Target, heterokaryon incompatibility domain-containing protein (leotiomyceta; possibly one domain of it): MWLLSTNPDGSFSLTDFIGDAIPSYAILSHTWAADNQELTFQDLKNGLGFGKEGYGKIQFCSEQAERDGLRYFWVDSCCIDKSNSAELQTAINSMFRWYQNAAKCYVYLSDVSTGKHS
Starting binder, a nanobody: QVQLQESGGGLVQPGGSLRLSCAASGLTSSLISMGWFRQAPGKEREFVAMISIRGDGTDYADSVKGRFTISRDNGKNTVYLQMDSLKPEDTAVYYCAARLAERPSGNTLVWKFSWGQGTQVTVSS

Predicted starting complex, target first:
């Protein structure tokens, strides 16, 4: 399970946690829709995505997790390598369990929250 | 570990063009993308453009799409920002930015920024 964390310089880290080593984490709940504005695993790998609206979702989740004392958080758009069919299948089969095991669940409503500020 | 050297800033009239360049040196093995951010007086630093070094693709802020073009030299860690149809609103210090991907442990990926010193771009009649 890949989990995001924020570094002191505001950059992001991804860590792959396996088995019983999975730390306490927050999870972001949002509309599951494929669009070109979601921040993806490939964007992080390529060092891109700063112009996407989905970057604001990651910043939102980071800020809420910090407020709640959680170092780690999960976002489906960038914590799943969708180009890897085995990983995607594992995520589909595990997703309800990952939502159940989260310490916090944040809701991001893009149609209510207007886009990029700052 | 990575040093960024910017050049090409200056004063230009509205509608004019400038070309910025940035060369990365030092420990560039972790370098995955390079690009530009800008900061106008009294404003926050904002994204302009980014190009992948290790993969494919470019990324632009909406405010510069169609006017600015980012490119790179093949086999070199040098990127260029071609700025056309410049407006007074483009006046800022332009910072070269490098994205570094590090693997401090077998199961952890870290993405960091390295920043240049900045070059002034002024668009005024």
């Amino acid at each position: 399970m890949w989990l995001l964390s924020t570094n002191p310089d505001g950059s992001f880290s991804l860590t792959d946690f396996i088995g019983d080593a999975i730390p306490s984490y927050a999870i972001l709940s949002h509309t599951w829709a494929a669009d070109n504005q979601e921040l993806t695993f490939q964007d992080l790998k390529n060092g891109l995505g700063f112009g996407k609206e989905g970057y604001g979702k990651i910043q939102f989740c980071s800020e809420q997790a910090e407020r709640d004392g959680l170092r780690y958080f999960w976002v489906d758009s960038c914590c799943i390598d969708k180009s890897n069919s085995a990983e995607l299948q594992t995520a589909i089969n595990s997703m309800f369990r990952w939502y159940q095991n989260a310490a916090k669940c944040y809701v991001y409503l893009s149609d209510v929250s207007t886009g990029k500020h700052s | 570990q990575v040093q960024l050297q910017e050049s090409g800033g200056g004063l230009v009239q509205p509608g004019g063009s400038l070309r910025l360049s940035c060369a990365a040196s030092g420990l560039t093995s972790s370098l995955i993308s390079m690009g530009w951010f800008r900061q106008a007086p009294g404003k926050e630093r904002e994204f302009v453009a980014m190009i992948s070094i290790r993969g494919d693709g470019t990324d632009y802020a909406d405010s510069v799409k169609g006017r600015f073009t980012i490119s790179r030299d093949n086999g070199k860690n040098t990127v260029y920002l071609q700025m056309d149809s410049l407006k007074p609103e483009d006046t800022a210090v332009y910072y070269c930015a490098a994205r570094l991907a590090e693997r401090p442990s077998g199961n952890t990926l870290v993405w960091k920024f390295s920043w240049g010193q900045g070059t002034q771009v002024t668009v005024s009649s």

The binding site on the target combines an edge strand, a helix and a glycine-rich loop. The strand runs from Ser11 to Asp16, with Trp2 nearby. The helix contributes Phe41, Leu44, Lys45 and Asn46, and leads into the loop from Gly47 to Gly51, where Leu48 and Phe50 offer greasy side chains among the glycines. Residues are numbered sequentially along each chain, not by an antibody scheme.

The starting nanobody meets this surface in two ways. Its CDR3 lies along the target's strand: binder Asn107, Leu109 and Trp111 make backbone-to-backbone hydrogen bonds with target Asp16, Leu14 and Phe12, and the Trp111 side chain also reaches target Leu44. Around the loop, binder Phe37, Phe47, Met50, Arg99 and Phe113 gather on target Phe50, while binder Ile32, Ser33 and Asp59 contact the glycine stretches on either side of it.

The structures, and every verdict on binding, are computed by a model that judges how convincing the interface looks; nothing here is measured. Each round tests one swap on the current lead, which changes only when a variant is predicted to do better.

Round 1: I51V

Here, I51V is predicted to render the binder no more or less sticky toward the target, so the current lead stays as it is. Ile51 sits in CDR2, at the margin of target Leu48, and Val51 keeps the same marginal contact. The swap trims a greasy side chain slightly where little depends on it, which probably explains the flat result.

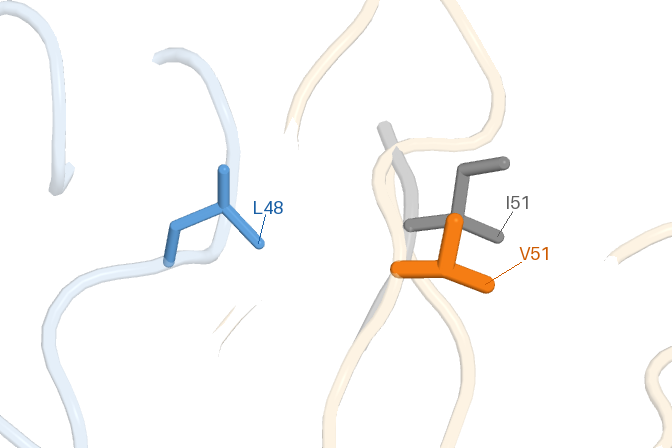
I51V in close-up, with the old side chain in gray, the new one in orange and target residue Leu48 in blue. Each close-up shows one of several predicted models, with close polar atoms joined by dashes; some don't hold up in repeat predictions, and the text doesn't count them.

Round 2: N107D

Quick pass on N107D: it is predicted to hurt binding, and the lead is kept. Asn107, in CDR3, pairs with target Asp16 through its backbone, and its side chain also hydrogen-bonds to that residue's backbone. The model does not place Asp107 reliably. A likely reason for the loss is charge, since the swap sets a second acidic group beside target Asp16.

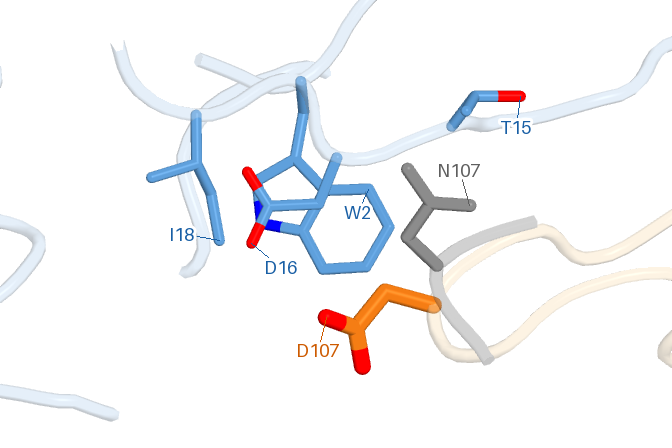
N107D in close-up, with target residues Trp2, Thr15, Asp16 and Ile18.

Round 3: T108W

In the T108W variant, the binder's hold on the target is predicted to be weaker, and the swap is dropped. Thr108 is a CDR3 residue that hydrogen-bonds to target Thr15. Trp108 has no dependable modelled position, so its contacts cannot be read. Its bulk is the probable problem, at a spot that had held a small side chain.

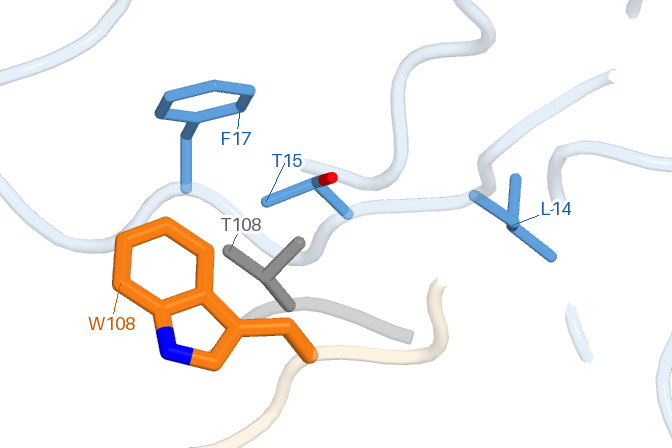
T108W in close-up, with target residues Leu14, Thr15 and Phe17.

Round 4: I32Y

I32Y is predicted to render the binder less sticky toward the target, so Ile32 remains. This CDR1 side chain rests against target Gly47, at the start of the loop. The model is unsure where Tyr32 goes. The new side chain is larger, aromatic and carries a hydroxyl, and this round alone cannot say which of those features matters.

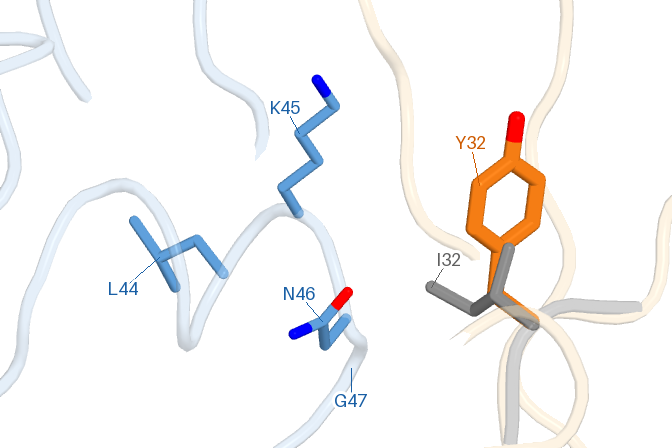
I32Y in close-up, with target residues Leu44, Lys45, Asn46 and Gly47.

Round 5: S33T

Quick pass on S33T: it is predicted to hurt binding, and Ser33 stays in the lead. Ser33, also in CDR1, touches target Gly47 and hydrogen-bonds to its backbone through the side chain. Threonine keeps the hydroxyl but adds a methyl group, and its placement is uncertain. Crowding by that extra methyl is a reasonable inference.

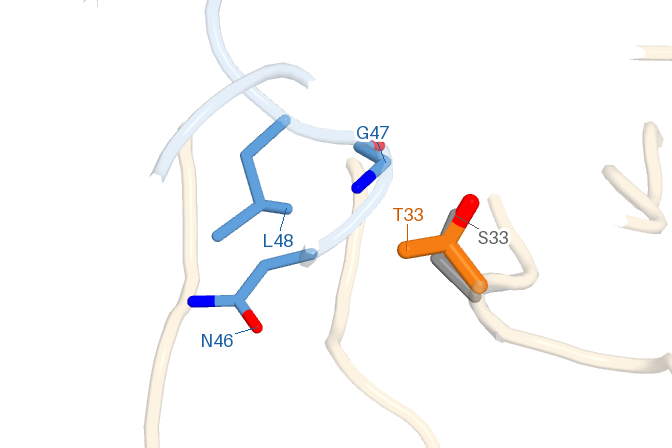
S33T in close-up, the variant laid onto the earlier design's pose, with target residues Asn46, Gly47 and Leu48.

Round 6: G57L

In the G57L variant, the binder's hold on the target is predicted to be stronger, and the swap is carried forward. Gly57 lies in CDR2 and, having no side chain, only grazes target Leu48. Leu57 makes a proper greasy contact with it, a likely source of the gain. Two contacts fade elsewhere: binder Asp59 against target Gly49, and binder Trp111 against target Ser13.

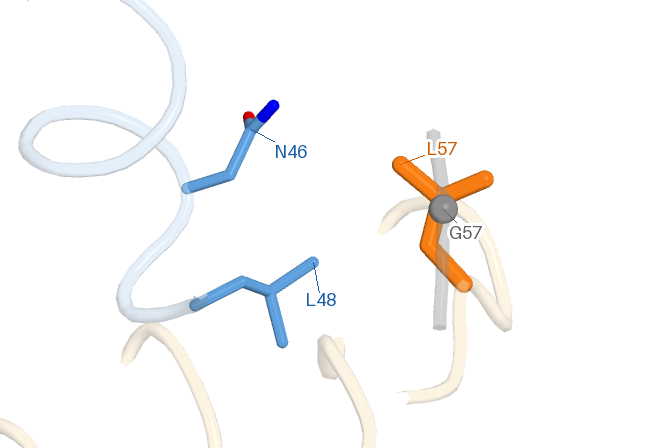
G57L in close-up, with target residues Asn46 and Leu48.

Round 7: L109M

L109M, made on the lead that now carries Leu57, is predicted to render the binder stickier toward the target, and it too is carried forward. Leu109 sits mid-CDR3, touching target Trp2 and pairing through its backbone with target Leu14. Met109 keeps the backbone pairing but loses the Trp2 contact, and binder Met50 lets go of target Leu48. The listed contacts do not explain the improvement.

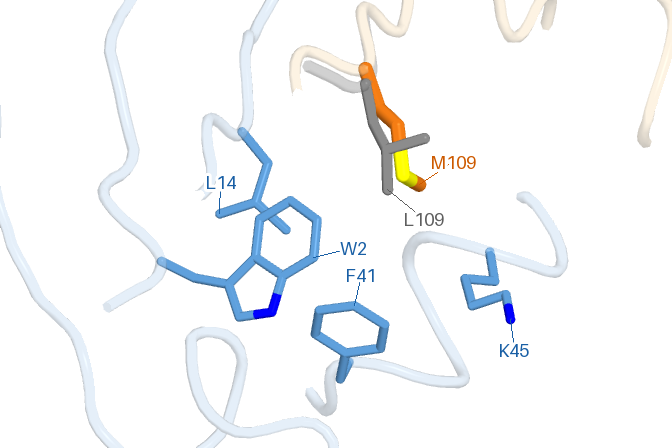
L109M in close-up, with target residues Trp2, Leu14, Phe41 and Lys45.

Round 8: L57Y

Quick pass on L57Y: it is predicted to hurt binding badly, so Leu57 stays. In the current lead, Leu57 touches target Asn46 and Leu48. Tyr57 keeps only Leu48, yet binder Met50 gains Leu48 and binder Met109 gains target Phe41. So large a drop is not accounted for by these contacts, though a bulkier, more polar side chain may simply suit the spot less well.

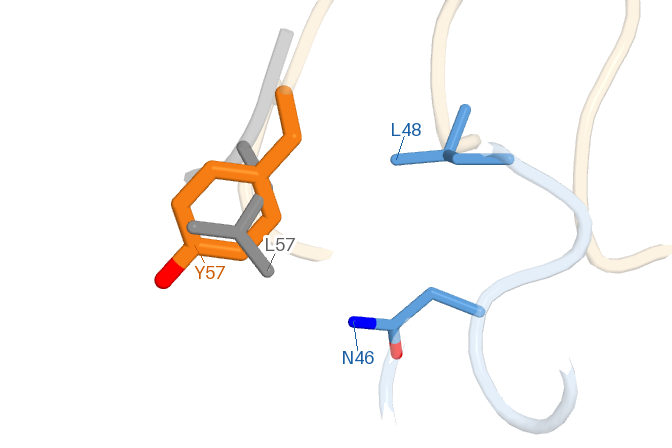
L57Y in close-up, with target residues Asn46 and Leu48.

Round 9: N107T

In the N107T variant, the binder's hold on the target is predicted to be unchanged, and the lead stands. In this lead, Asn107 meets target Asp16 only through backbone pairing, and Thr107 preserves it. Since the side chain was contributing no listed contact, replacing it with another small, uncharged one plausibly costs nothing.

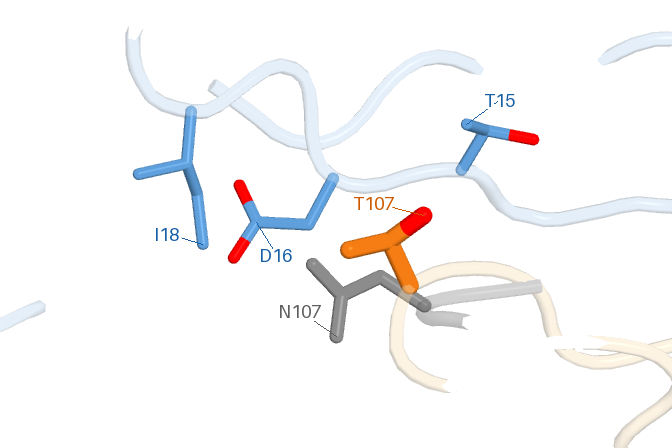
N107T in close-up, with target residues Thr15, Asp16 and Ile18.

Round 10: N107R

N107R is predicted to render the binder no more or less sticky toward the target, and it is not adopted. Arg107 retains the backbone pairing with target Asp16 and adds contact with target Ile18, while binder Leu57 loses target Asn46. A positive charge near Asp16 is at least not a mismatch, which fits the absence of any predicted penalty.

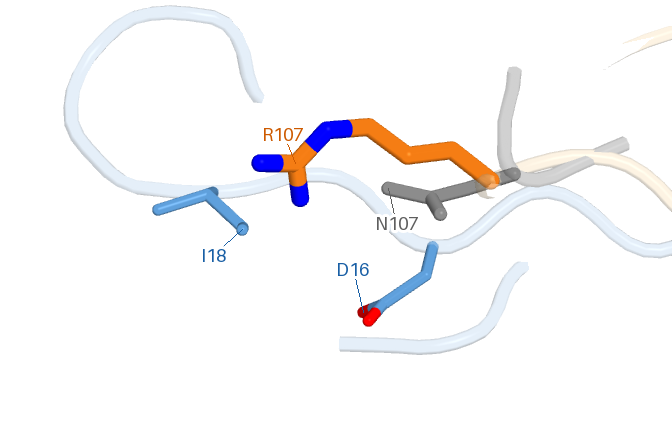
N107R in close-up, with target residues Asp16 and Ile18.

Round 11: I32F

Quick pass on I32F: it is predicted to hurt binding badly, and Ile32 is retained. In the current lead, Ile32 touches target Asn46 as well as Gly47. Phe32 has no trustworthy position in the model. Phenylalanine is as greasy as the residue it replaces, so its larger aromatic ring is the likelier source of trouble.

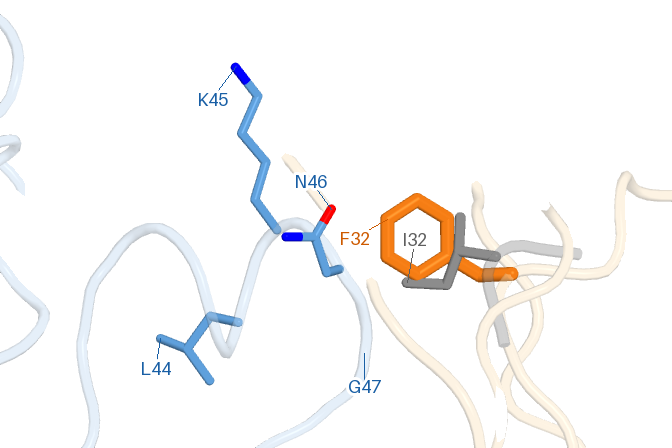
I32F in close-up, with target residues Leu44, Lys45, Asn46 and Gly47.

Round 12: I32Y

In the I32Y variant, now tried on the lead with Leu57 and Met109, the binder's hold on the target is predicted to be much weaker, and the swap is again rejected. As before, Tyr32 cannot be placed with confidence against target Asn46 and Gly47. With phenylalanine also failing here, the tyrosine hydroxyl is unlikely to be the whole problem; ring size remains the simpler inference.

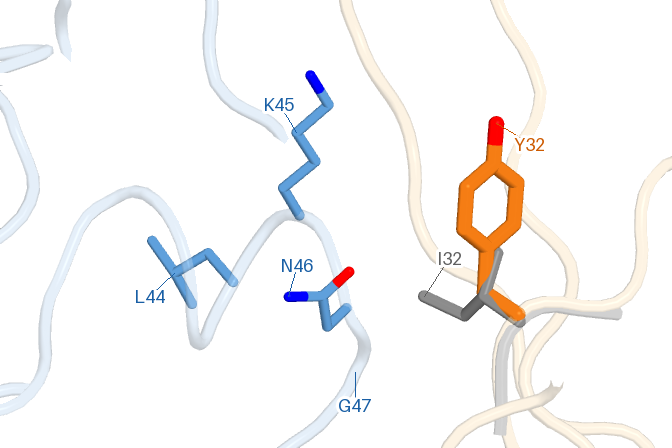
I32Y on the later lead in close-up, with target residues Leu44, Lys45, Asn46 and Gly47.

Round 13: T108V

T108V is predicted to render the binder no more or less sticky toward the target, and the lead is unchanged. Thr108 hydrogen-bonds to target Thr15; Val108 cannot do so through its side chain, but rests against the same residue instead. The two side chains are nearly the same size, so the greasy contact may make up for the lost hydrogen bond.

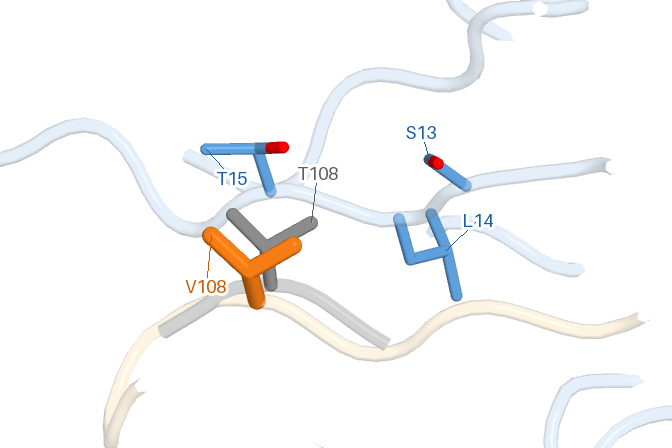
T108V in close-up, with target residues Ser13, Leu14 and Thr15.

Round 14: W111T

Quick pass on W111T: it is predicted to hurt binding badly, and Trp111 stays. Trp111 covers target Leu14 and Leu44, hydrogen-bonds to the Leu44 backbone through its side chain, and pairs with target Phe12 through its own backbone. Thr111 finds new hydrogen bonds to target Asn7, Ser11 and Phe12, and neighboring CDR3 residues pick up contacts as well. These gains evidently do not compensate, probably because a small polar side chain cannot replace the broad greasy one.

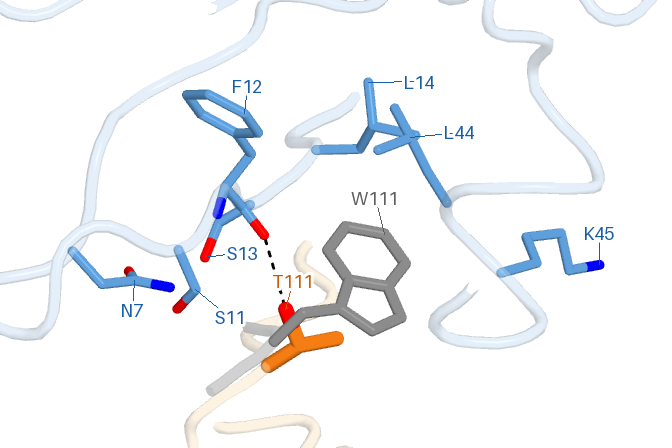
W111T in close-up, with target residues Asn7, Ser11, Phe12, Ser13, Leu14, Leu44 and Lys45.

Round 15: S33D

In the S33D variant, the binder's hold on the target is predicted to be much weaker, and Ser33 is kept. Ser33 still touches target Gly47 and hydrogen-bonds to its backbone. Asp33 is larger and negatively charged, and the model gives it no reliable position. Like threonine before it, it is bigger than serine, so limited room is a plausible common cause; the charge may add to it.

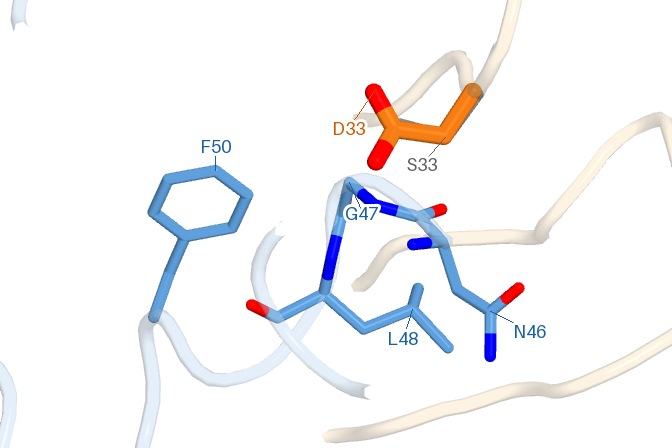
S33D in close-up, the variant laid onto the earlier design's pose, with target residues Asn46, Gly47, Leu48 and Phe50.

Round 16: W111F

W111F is predicted to render the binder stickier toward the target, and it is carried forward. Phe111 keeps the backbone pairing with target Phe12 and the contact with target Leu44. It gives up Trp111's touch on target Leu14 and its side-chain hydrogen bond, while binder Met109 takes up Leu14 and binder Leu57 loses target Asn46. Phenylalanine remains large and greasy, which may be what this position needs most, but the contacts do not show why it should surpass tryptophan.

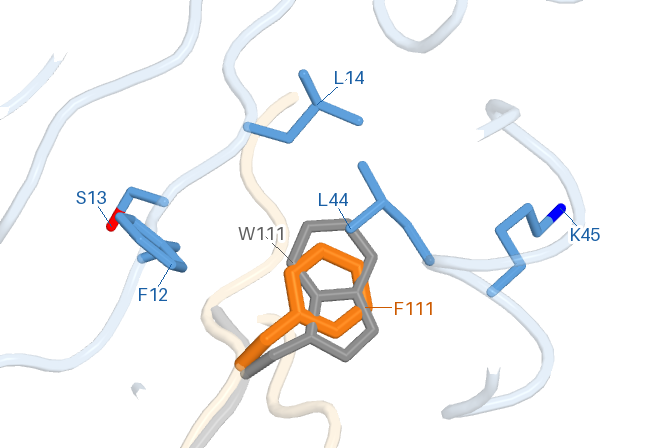
W111F in close-up, with target residues Phe12, Ser13, Leu14, Leu44 and Lys45.

Round 17: M109I

Quick pass on M109I: it is predicted to be binding-neutral, so Met109 stays. In the current lead, Met109 touches target Trp2 and Leu14 and pairs with Leu14 through its backbone. Ile109 keeps the pairing but loses both side-chain contacts. The intact backbone link and a still-greasy side chain may be enough to hold the prediction level.

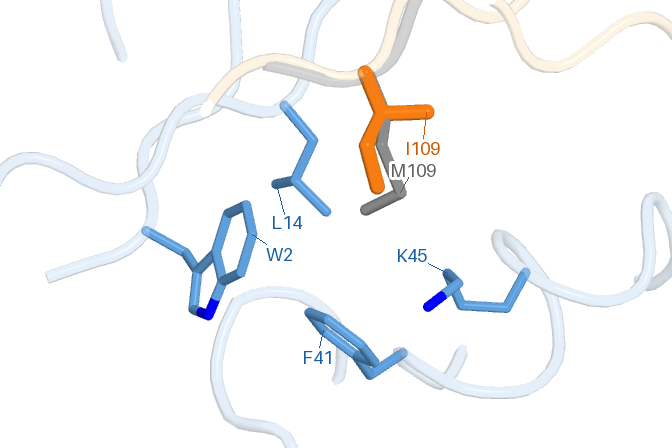
M109I in close-up, with target residues Trp2, Leu14, Phe41 and Lys45.

The final design

The best design carries G57L + L109M + W111F, and is predicted to bind far better than the starting nanobody, with a confidently modelled interface. Whether it binds in reality is unknown.

Final binder: QVQLQESGGGLVQPGGSLRLSCAASGLTSSLISMGWFRQAPGKEREFVAMISIRGDLTDYADSVKGRFTISRDNGKNTVYLQMDSLKPEDTAVYYCAARLAERPSGNTMVFKFSWGQGTQVTVSS

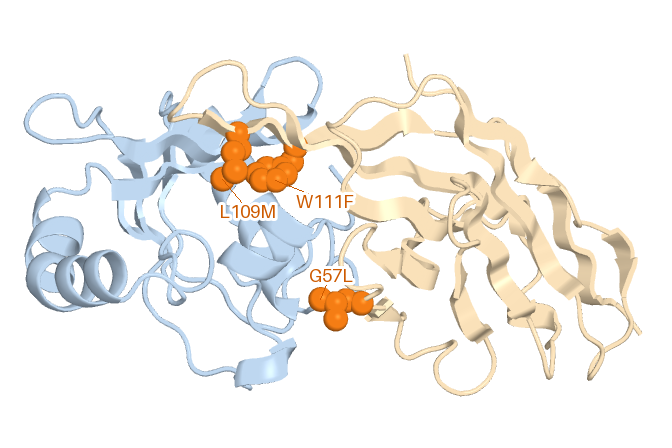
The whole final complex, with the target in pale blue, the binder in pale orange and the side chains that differ from the start shown as orange spheres.

What this target wants from a binder

The predictions favor a CDR3 that pairs along the target's strand, with greasy side chains beside it. Position 111 wants a large aromatic residue against target Leu44: phenylalanine is favored over tryptophan, and threonine fares far worse. Position 109 accepts leucine, methionine or isoleucine, with methionine predicted better than leucine for reasons the contacts leave open. At 107, where the backbone does the pairing, asparagine, threonine and arginine score alike, but aspartate beside target Asp16 is best avoided. Position 108 suits a small side chain, threonine or valine, and not tryptophan.

Around the glycine-rich loop, fit appears to matter most. Position 32 favors isoleucine over either aromatic tried, and position 33 favors serine over threonine or aspartate. Position 57 rewards leucine on target Leu48, where glycine leaves the contact unfilled and tyrosine is predicted to be much worse. Position 51 hardly distinguishes isoleucine from valine.

Some of the interface is never tested. The binder's aromatic cluster on target Phe50 and the Asp59 hydrogen bond to the Gly49 backbone persist in the final model, so keeping them is prudent rather than proven. Binder Arg103 ends up close to target Lys45, a pairing of like charges that a further round could examine.